Scientist: The target is a LytR/AlgR family response regulator transcription factor from Aliarcobacter, possibly just one domain of it.

Target sequence: MNLKKILQRISIYKEEKNISKKILGKVSDKIYLVETDEIFYIKADLDEIIIRTKDNFVYAKKKIGDIEEILKDKNFFRVHRSYIVNVDKIKSIKSIEQSKLEIFFNGIDEFIVSSKDGAKDFREYLDKKSI

Starting minibinder: MKKKIKKIIKKIKKALRRLFAAIYNILKQQKNKKSKKEADYLYEKYQRIDENMTDEEYLEIAEEELEEYPDEEFKEAKKQLRKELKELKKLLKQ

This is the structural model for those sequences.
């Protein structure tokens, strides 16, 4: 019996029932069950996604569109065709040239650059939320 | 030919990101200031993967990183990087 496959099946089943409480990923030979509140951002990388937590980069064999759907009831927003950000982790947002946004996070020294269209959509999203 | 080379370069960049992620994750779990500084330095390397470099500069960096880290801990990530580098070198010699 392959323990790795069993754990993966359990994670997938719970994801379907609990609307993305945990995401199964891997780096090296280590398996991660990543809670959504640990996630700073998600980046597409060819046929996989990279999940950024405080101390890890975690790979998962999922398309960014599929993870976006899993996270639709959480405070995540797709700001670029290749990036989804956790709005709850945002420290600040800086407007830059070409109508794009630099997005900074509490707890990591990184920022994400939106697309132009992603910035427009995100500004509208934030305006709605601040009512 | 250019299209095929560009696809392989993207795969090499992904393989490098995966190698750096594996190393970074290990360094961040260690309990000292030296490992934290090494992780921060490695993250800066990770960020530079997508900068404007020539294919030759990128090959040199990838080969240097393959030799810097132990094979035993990073065998899978290094295997993929070696595969893609070998394929790129073959195409560049045609």
């Amino acid at each position: 019996m392959n323990l790795k496959k069993i754990l993966q099946r359990i994670s997938i089943y719970k994801e379907e029932k609990n609307i993305s409480k945990k995401i199964l990923g891997k780096v090296s030979d280590k398996i991660y069950l990543v809670e959504t509140d640990e996630i700073f951002y998600i980046k597409a990388d060819l046929d996989e996604i990279i999940i950024r937590t405080k101390d890890n980069f975690v790979y998962a064999k999922k398309k960014i569109g599929d993870i976006e759907e899993i996270l639709k009831d959480k405070n995540f927003f797709r700001v670029h065709r290749s990036y989804i950000v956790n709005v709850d982790k945002i420290k600040s947002i800086k407007s830059i040239e070409q109508s794009k946004l630099e997005i900074f996070f509490n707890g990591i020294d990184e920022f994400i650059v939106s697309s132009k269209d992603g910035a427009k959509d995100f500004r509208e999203y934030l305006d709605k939320k601040s009512i | 030919m250019k299209k095929k080379i560009k696809k392989i370069i993207k795969k090499i960049k992904k393989a490098l990101r995966r190698l750096f992620a594996a190393i970074y994750n290990i360094l961040k779990q260690q309990k000292n200031k030296k490992s934290k500084k090494e992780a921060d330095y490695l993250y800066e390397k990770y960020q530079r993967i997508d900068e404007n470099m020539t294919d030759e500069e990128y090959l040199e960096i990838a080969e240097e990183e393959l030799e810097e880290y132990p094979d035993e801990e990073f065998k899978e990530a290094k295997k993929q990087l070696r595969k893609e580098l070998k394929e790129l070198k073959k195409l560049l010699k045609q």

Colleague: Every structure and binding outcome here is predicted by computation, and none is measured.

Scientist: The first round changes the binder's arginine 17 to leucine and tyrosine 43 to glutamine. Does that outperform the starting design?

Colleague: No, it is predicted to underperform, and it has no reliable bound position. In the starting design, Arg17 on helix 1 forms a salt bridge with the target's Asp45, while Tyr43 on helix 2 rests against the target's Phe57 and hydrogen-bonds to its Glu110. Leucine lacks the charge and glutamine the ring, so either could be responsible.

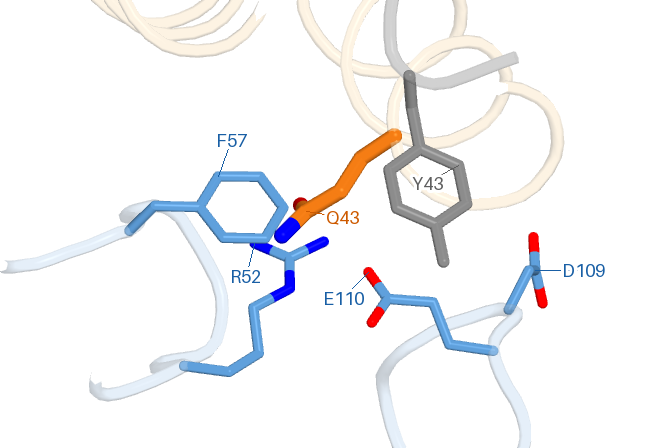
Tyrosine 43 to glutamine, overlaid on the earlier pose near target Phe57 and Glu110, with the old side chain gray, the new one orange and target residues blue. Each close-up shows one of several predicted models, with close polar atoms joined by dashes; the text counts only contacts that most of the models share.

Scientist: Does arginine 18 to lysine, on helix 1, weaken binding?

Colleague: No, it strengthens predicted binding, and this becomes the parent for further changes. Lysine keeps the salt bridge to the target's Glu48 and the packing on its Tyr59, but drops a hydrogen bond to the Tyr59 backbone. The contacts don't explain the gain.

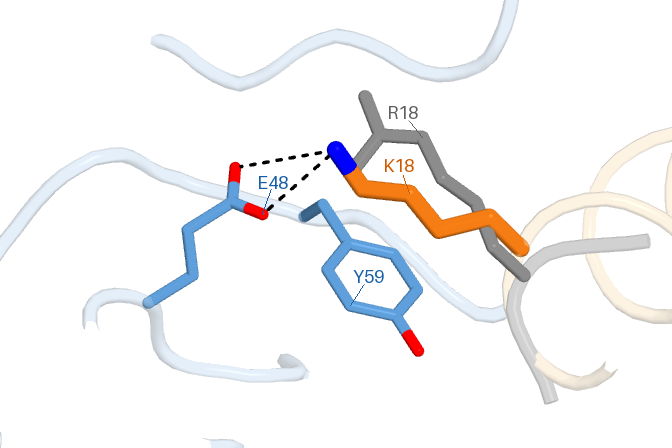
Arginine 18 to lysine, beside target Glu48 and Tyr59.

Scientist: True or false: lysine 10 to tryptophan, lysine 14 to arginine, arginine 17 to lysine and lysine 18 to aspartate together cost some binding.

Colleague: True, the predicted loss is large, with no dependable docking. In the parent, Lys10 only grazes the target's Leu46, but Lys14, Arg17 and Lys18 pair with an acidic patch made of its Asp45, Asp47 and Glu48. Aspartate at 18 would face a like charge, a plausible cause among four simultaneous changes.

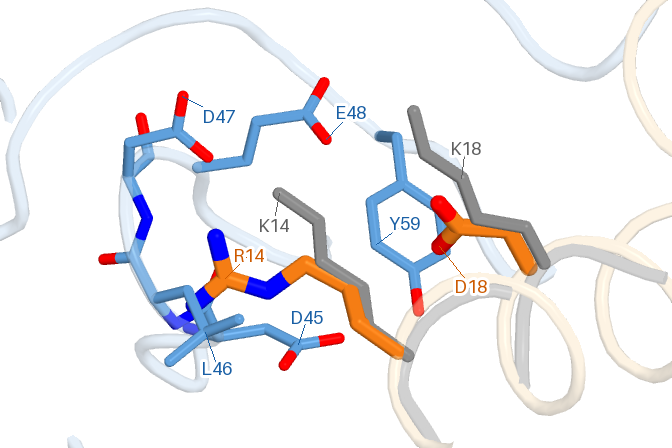
Lysine 14 to arginine and lysine 18 to aspartate, overlaid on the earlier pose near target Asp45, Asp47 and Glu48.

Scientist: Does tyrosine 43 to isoleucine with glutamate 51 to tyrosine outperform the parent?

Colleague: Yes, it does in the prediction, and both changes carry forward. Ile43 packs against the target's Phe57 and Glu110, as tyrosine does. Further along helix 2, Glu51 has no lasting contact, whereas Tyr51 hydrogen-bonds to the target's Tyr83 and lies against its Phe111 and Val113. Covering that hydrophobic surface may help, though neither change is tested alone.

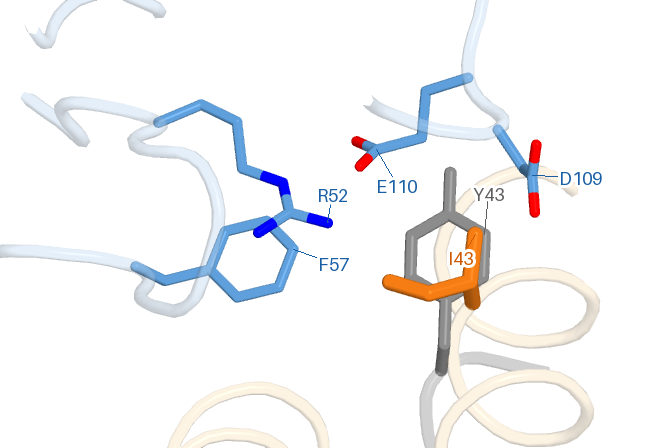
Tyrosine 43 to isoleucine, near target Phe57 and Glu110.

Scientist: Does tyrosine 46 to tryptophan weaken binding?

Colleague: Yes, it weakens predicted binding greatly, leaving no trustworthy placement. The parent's Tyr46, on helix 2, packs against the target's Phe57. The larger ring may not fit in these surroundings.

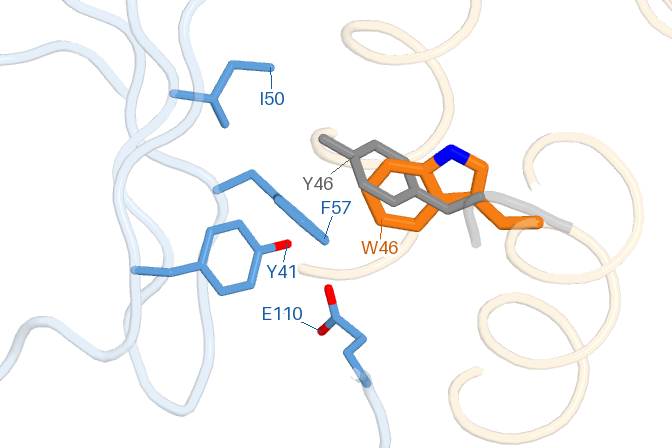
Tyrosine 46 to tryptophan, overlaid on the earlier pose near target Tyr41, Ile50 and Phe57.

Scientist: True or false: combining phenylalanine 20 to leucine, glutamine 29 to glutamate, tyrosine 46 to tryptophan and tyrosine 58 to threonine costs binding.

Colleague: False, it gains predicted binding and becomes the parent. Trp46 keeps the contact with the target's Phe57, reaches its Ile50 and hydrogen-bonds to its Tyr41. On helix 1, Glu29 turns glutamine's faint contact with the target's Lys30 into a salt bridge. The binder's Tyr51 also gains a hydrogen bond to the backbone of the target's Val113.

Scientist: How can the same tryptophan fare so differently?

Colleague: It evidently depends on at least one companion change. Binder positions 20 and 58 make no regular target contact before or after, but their smaller side chains might make room within the binder. That is only an inference.

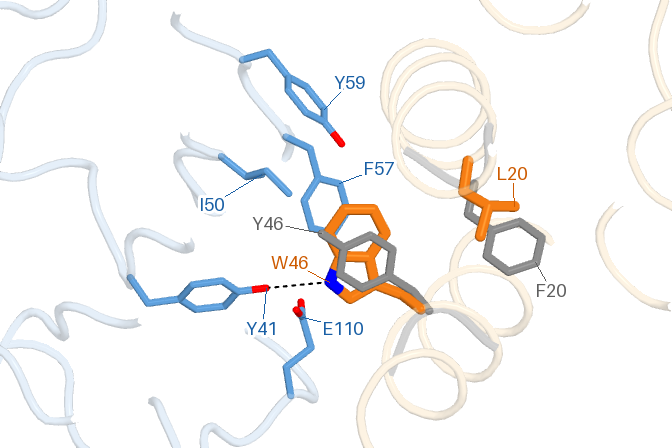
Tyrosine 46 to tryptophan and phenylalanine 20 to leucine, with target Tyr41, Ile50 and Phe57.

Scientist: Does glutamine 47 to leucine outperform the parent?

Colleague: No, it is predicted to fall far short, with no settled binding position. Gln47, on helix 2, leans on the target's Glu110 and hydrogen-bonds to the backbone of its Phe111. Leucine is similar in size but has no amide, so that bond probably matters.

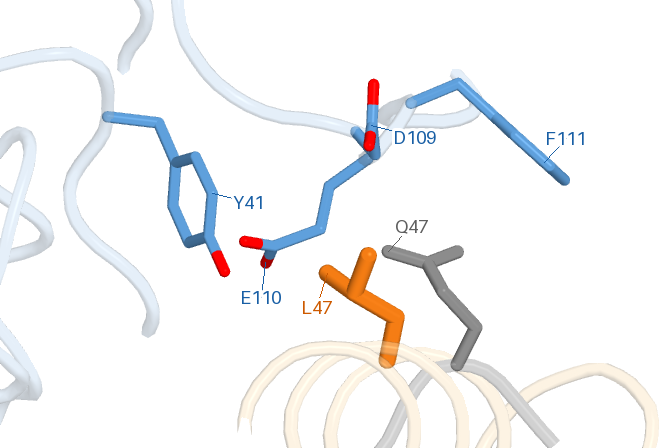
Glutamine 47 to leucine, overlaid on the earlier pose near target Glu110 and Phe111.

Scientist: Do lysine 18 to arginine, tryptophan 46 to phenylalanine, tyrosine 51 to glutamine and glutamate 60 to lysine together weaken binding?

Colleague: Yes, predicted binding drops. Arg18 keeps lysine's partners, and position 60 stays clear of the target. Phe46 retains the target's Phe57 but loses Ile50 and the bond to Tyr41, having no ring NH to donate. Gln51 retains only the target's Phe111, giving up Tyr83 and Val113. The thinner helix 2 interface may explain it, although arginine at 18 also trails lysine when compared alone.

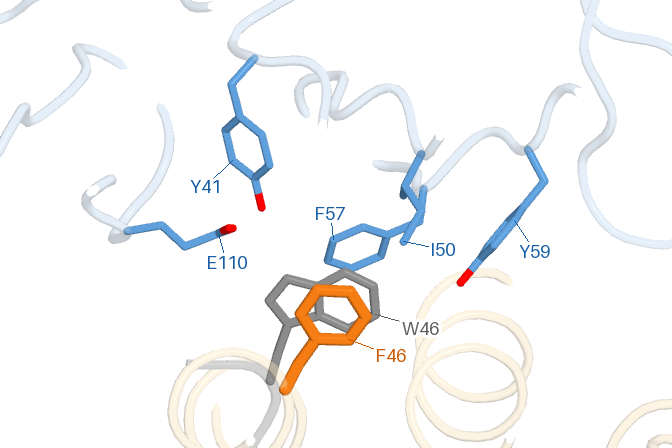
Tryptophan 46 to phenylalanine, near target Tyr41, Ile50 and Phe57.

Scientist: True or false: arginine 17 to lysine with glutamate 73 to leucine costs binding.

Colleague: True, much of the predicted binding goes, and the docking becomes uncertain. The parent's Arg17 packs on the target's Lys43 and Asp45 and salt-bridges to the latter. Lysine keeps the charge but lacks arginine's reach and flat tip. Glu73, on helix 4, has no persistent target contact, but an indirect effect there remains possible.

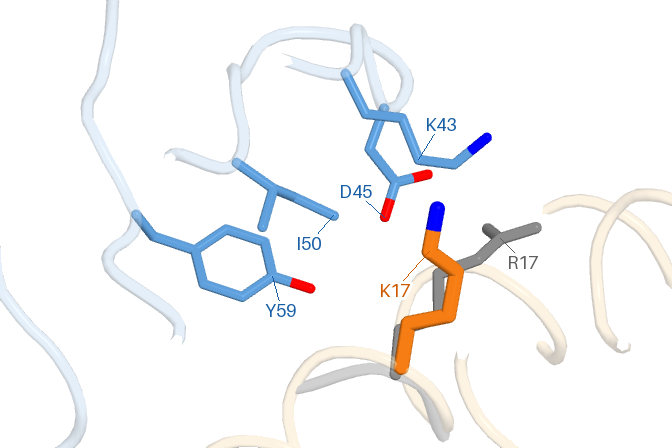
Arginine 17 to lysine, overlaid on the earlier pose near target Lys43 and Asp45.

Scientist: Does isoleucine 43 to tyrosine with tryptophan 46 to glutamine outperform the parent?

Colleague: No, it underperforms badly in the prediction. Tyr43 keeps isoleucine's partners, but Gln46 touches only the target's Phe57, losing Tyr41 and Ile50. The binder's Ala21 also loses its packing on Phe57. Its Glu29 gains hydrogen bonds to the target's Tyr32 and Asn56, which apparently cannot make up for weaker hydrophobic packing.

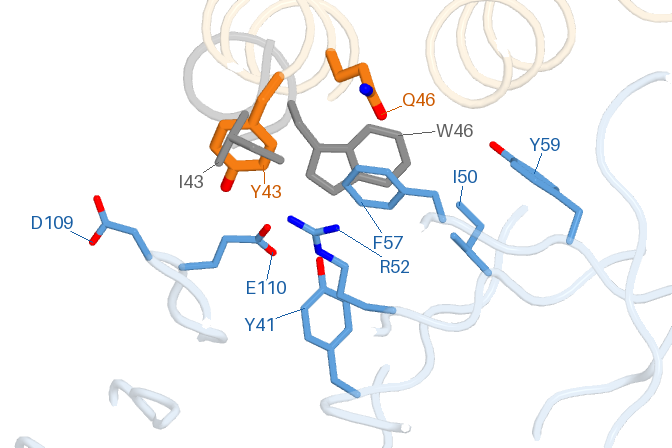
Isoleucine 43 to tyrosine and tryptophan 46 to glutamine, near target Tyr41, Ile50, Phe57 and Glu110.

Scientist: Is binding weakened by lysine 28 to leucine, isoleucine 43 to glutamate, tyrosine 51 to glutamate and glutamate 73 to aspartate?

Colleague: Yes, predicted binding falls sharply. Leu28 still touches the target's Asp55 but loses lysine's salt bridge. Glu43 pairs with the target's Arg52, yet gives up packing on Phe57 and sits near the like-charged Glu110. Glu51 loses all of tyrosine's contacts, and Asp73 merely brushes the target's Ser28. One new salt bridge seems poor compensation for so many losses.

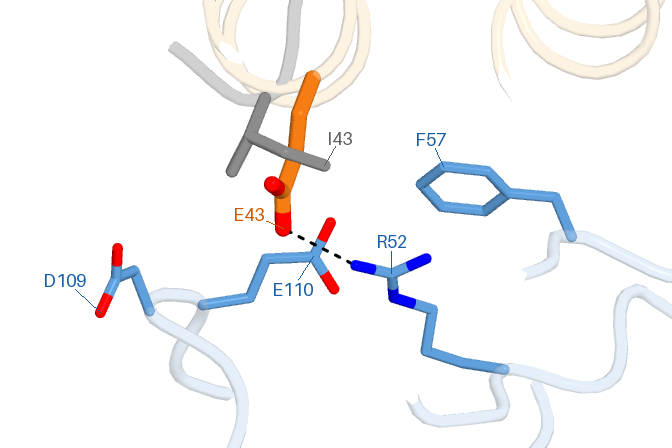
Isoleucine 43 to glutamate, near target Arg52, Phe57 and Glu110.

Scientist: True or false: methionine 53 to leucine costs binding.

Colleague: True, the predicted loss is large, and no convincing bound arrangement emerges. Met53 sits in a binder loop without any stable target contact, so the interface offers no explanation. It might help position the neighboring helix 2.

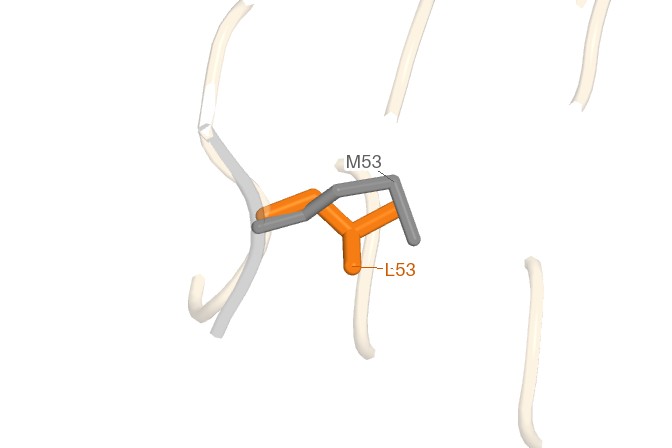
Methionine 53 to leucine, overlaid on the earlier pose, with no target residue close enough to draw.

Scientist: Does a variant with lysine 11 to arginine, arginine 17 to lysine, tryptophan 46 to leucine and aspartate 50 to proline outperform the parent?

Colleague: No, it is predicted to do far worse and cannot be placed reliably. Lys11 only skims the target's Leu46, but the other three are well engaged: Arg17 with the target's Asp45, Trp46 with its Tyr41, Ile50 and Phe57, and Asp50 with its Lys43 and Tyr83. Proline could also distort helix 2, so there are several suspects.

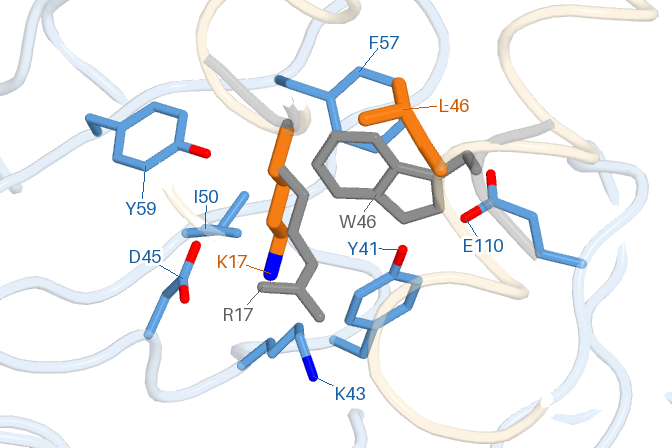
Tryptophan 46 to leucine and arginine 17 to lysine, overlaid on the earlier pose near target Tyr41, Asp45, Ile50 and Phe57.

Scientist: Does aspartate 50 to asparagine weaken binding?

Colleague: No, predicted binding looks unaffected, and the parent stays. Asp50 has a salt bridge to the target's Lys43 and a hydrogen bond to its Tyr83, while asparagine hardly reaches either. Those bonds seem to add little overall, perhaps because forming them means giving up favorable contacts with water.

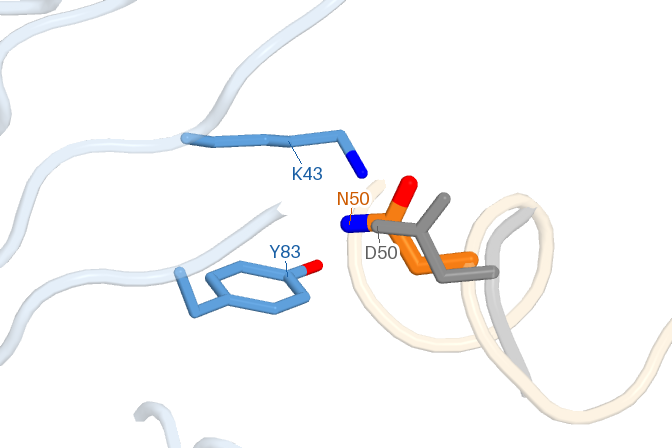
Aspartate 50 to asparagine, beside target Lys43 and Tyr83.

Scientist: True or false: lysine 18 to glutamate with tyrosine 51 to glutamate costs binding.

Colleague: True, predicted binding suffers heavily, with no clear docking. Glu18 would put a negative charge where lysine pairs with the target's Glu48. Glu51 removes the ring that covers the target's Phe111 and Val113 and bonds to its Tyr83. Either could contribute.

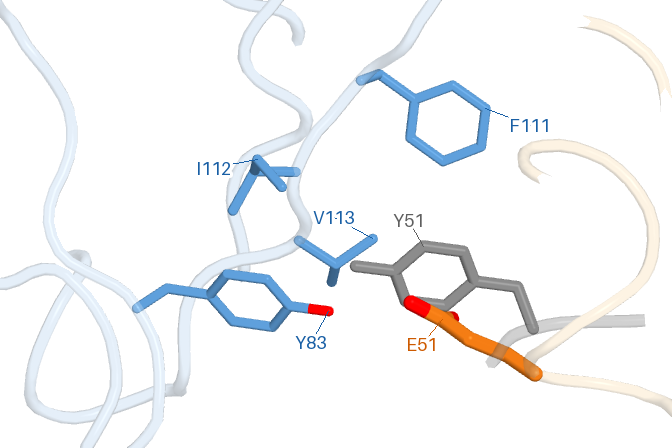
Tyrosine 51 to glutamate, overlaid on the earlier pose near target Tyr83, Phe111 and Val113.

Scientist: Does glutamine 47 to alanine outperform the parent?

Colleague: No, it is predicted to lag far behind, again without a credible placement. Alanine is too short to replace the packing on the target's Glu110 and cannot supply the bond to its Phe111 backbone. Since leucine also fares badly, the amide looks like the important feature.

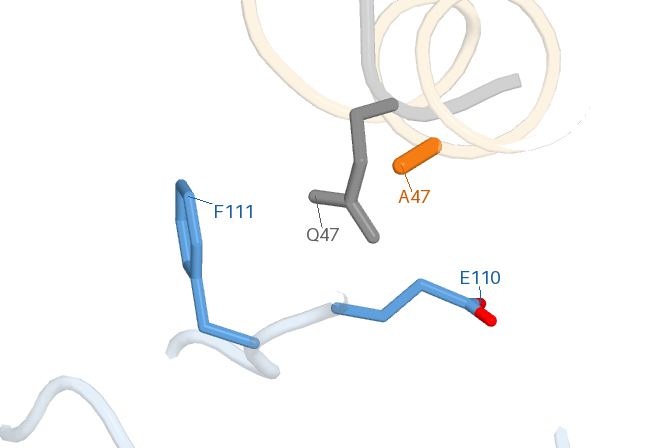
Glutamine 47 to alanine, overlaid on the earlier pose near target Glu110 and Phe111.

Scientist: Does lysine 93 to alanine weaken binding?

Colleague: No, predicted binding is about the same, and the parent is kept. Neither residue engages the target from this end of helix 4. The binder's Gln47 picks up packing on the target's Phe111, without evident benefit.

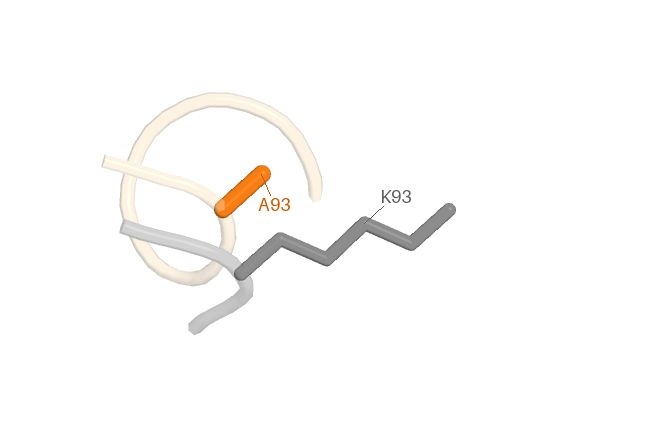
Lysine 93 to alanine, with no target residue close enough to draw.

Scientist: Which design comes out best overall?

Colleague: The one from round six, with a confidently modelled interface and far better predicted binding than the start. It carries Lys18, Leu20, Glu29, Ile43, Trp46, Tyr51 and Thr58.

Final sequence: MKKKIKKIIKKIKKALRKLLAAIYNILKEQKNKKSKKEADYLIEKWQRIDYNMTDEETLEIAEEELEEYPDEEFKEAKKQLRKELKELKKLLKQ

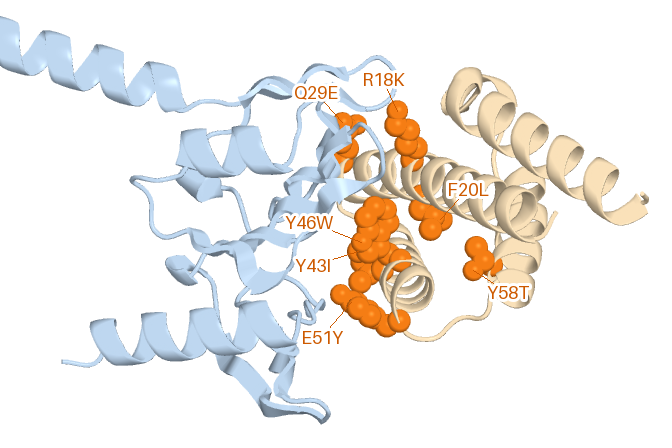
The final complex, with the target pale blue, the binder pale orange and side chains that differ from the start as orange spheres.

Scientist: So what does this target want from a binder?

Colleague: On helix 1, the predictions favor Lys14, Arg17 and Lys18 facing the target's acidic patch from Asp45 to Glu48. The binder's Ala21, Tyr24 and Asn25 gather around the target's Phe57, though they are never varied, while Lys28 and Glu29 pair with the target's Asp55 and Lys30.

On helix 2, they favor hydrophobic Ile43 against the target's Phe57, and Trp46 reaching its Tyr41 and Ile50, provided the round six companion changes come too. They also favor Gln47's amide at the target's Phe111 backbone and Tyr51's ring and hydroxyl at its Tyr83, Phe111 and Val113. The charge at binder position 50 appears optional.

They disfavor replacing Gln47 with a nonpolar residue, and even the mild swap of Met53 for leucine. Variants that replace Arg17, put acids at 18, 43 or 51, or shrink Trp46 also fare worse, though that evidence comes only from combined changes.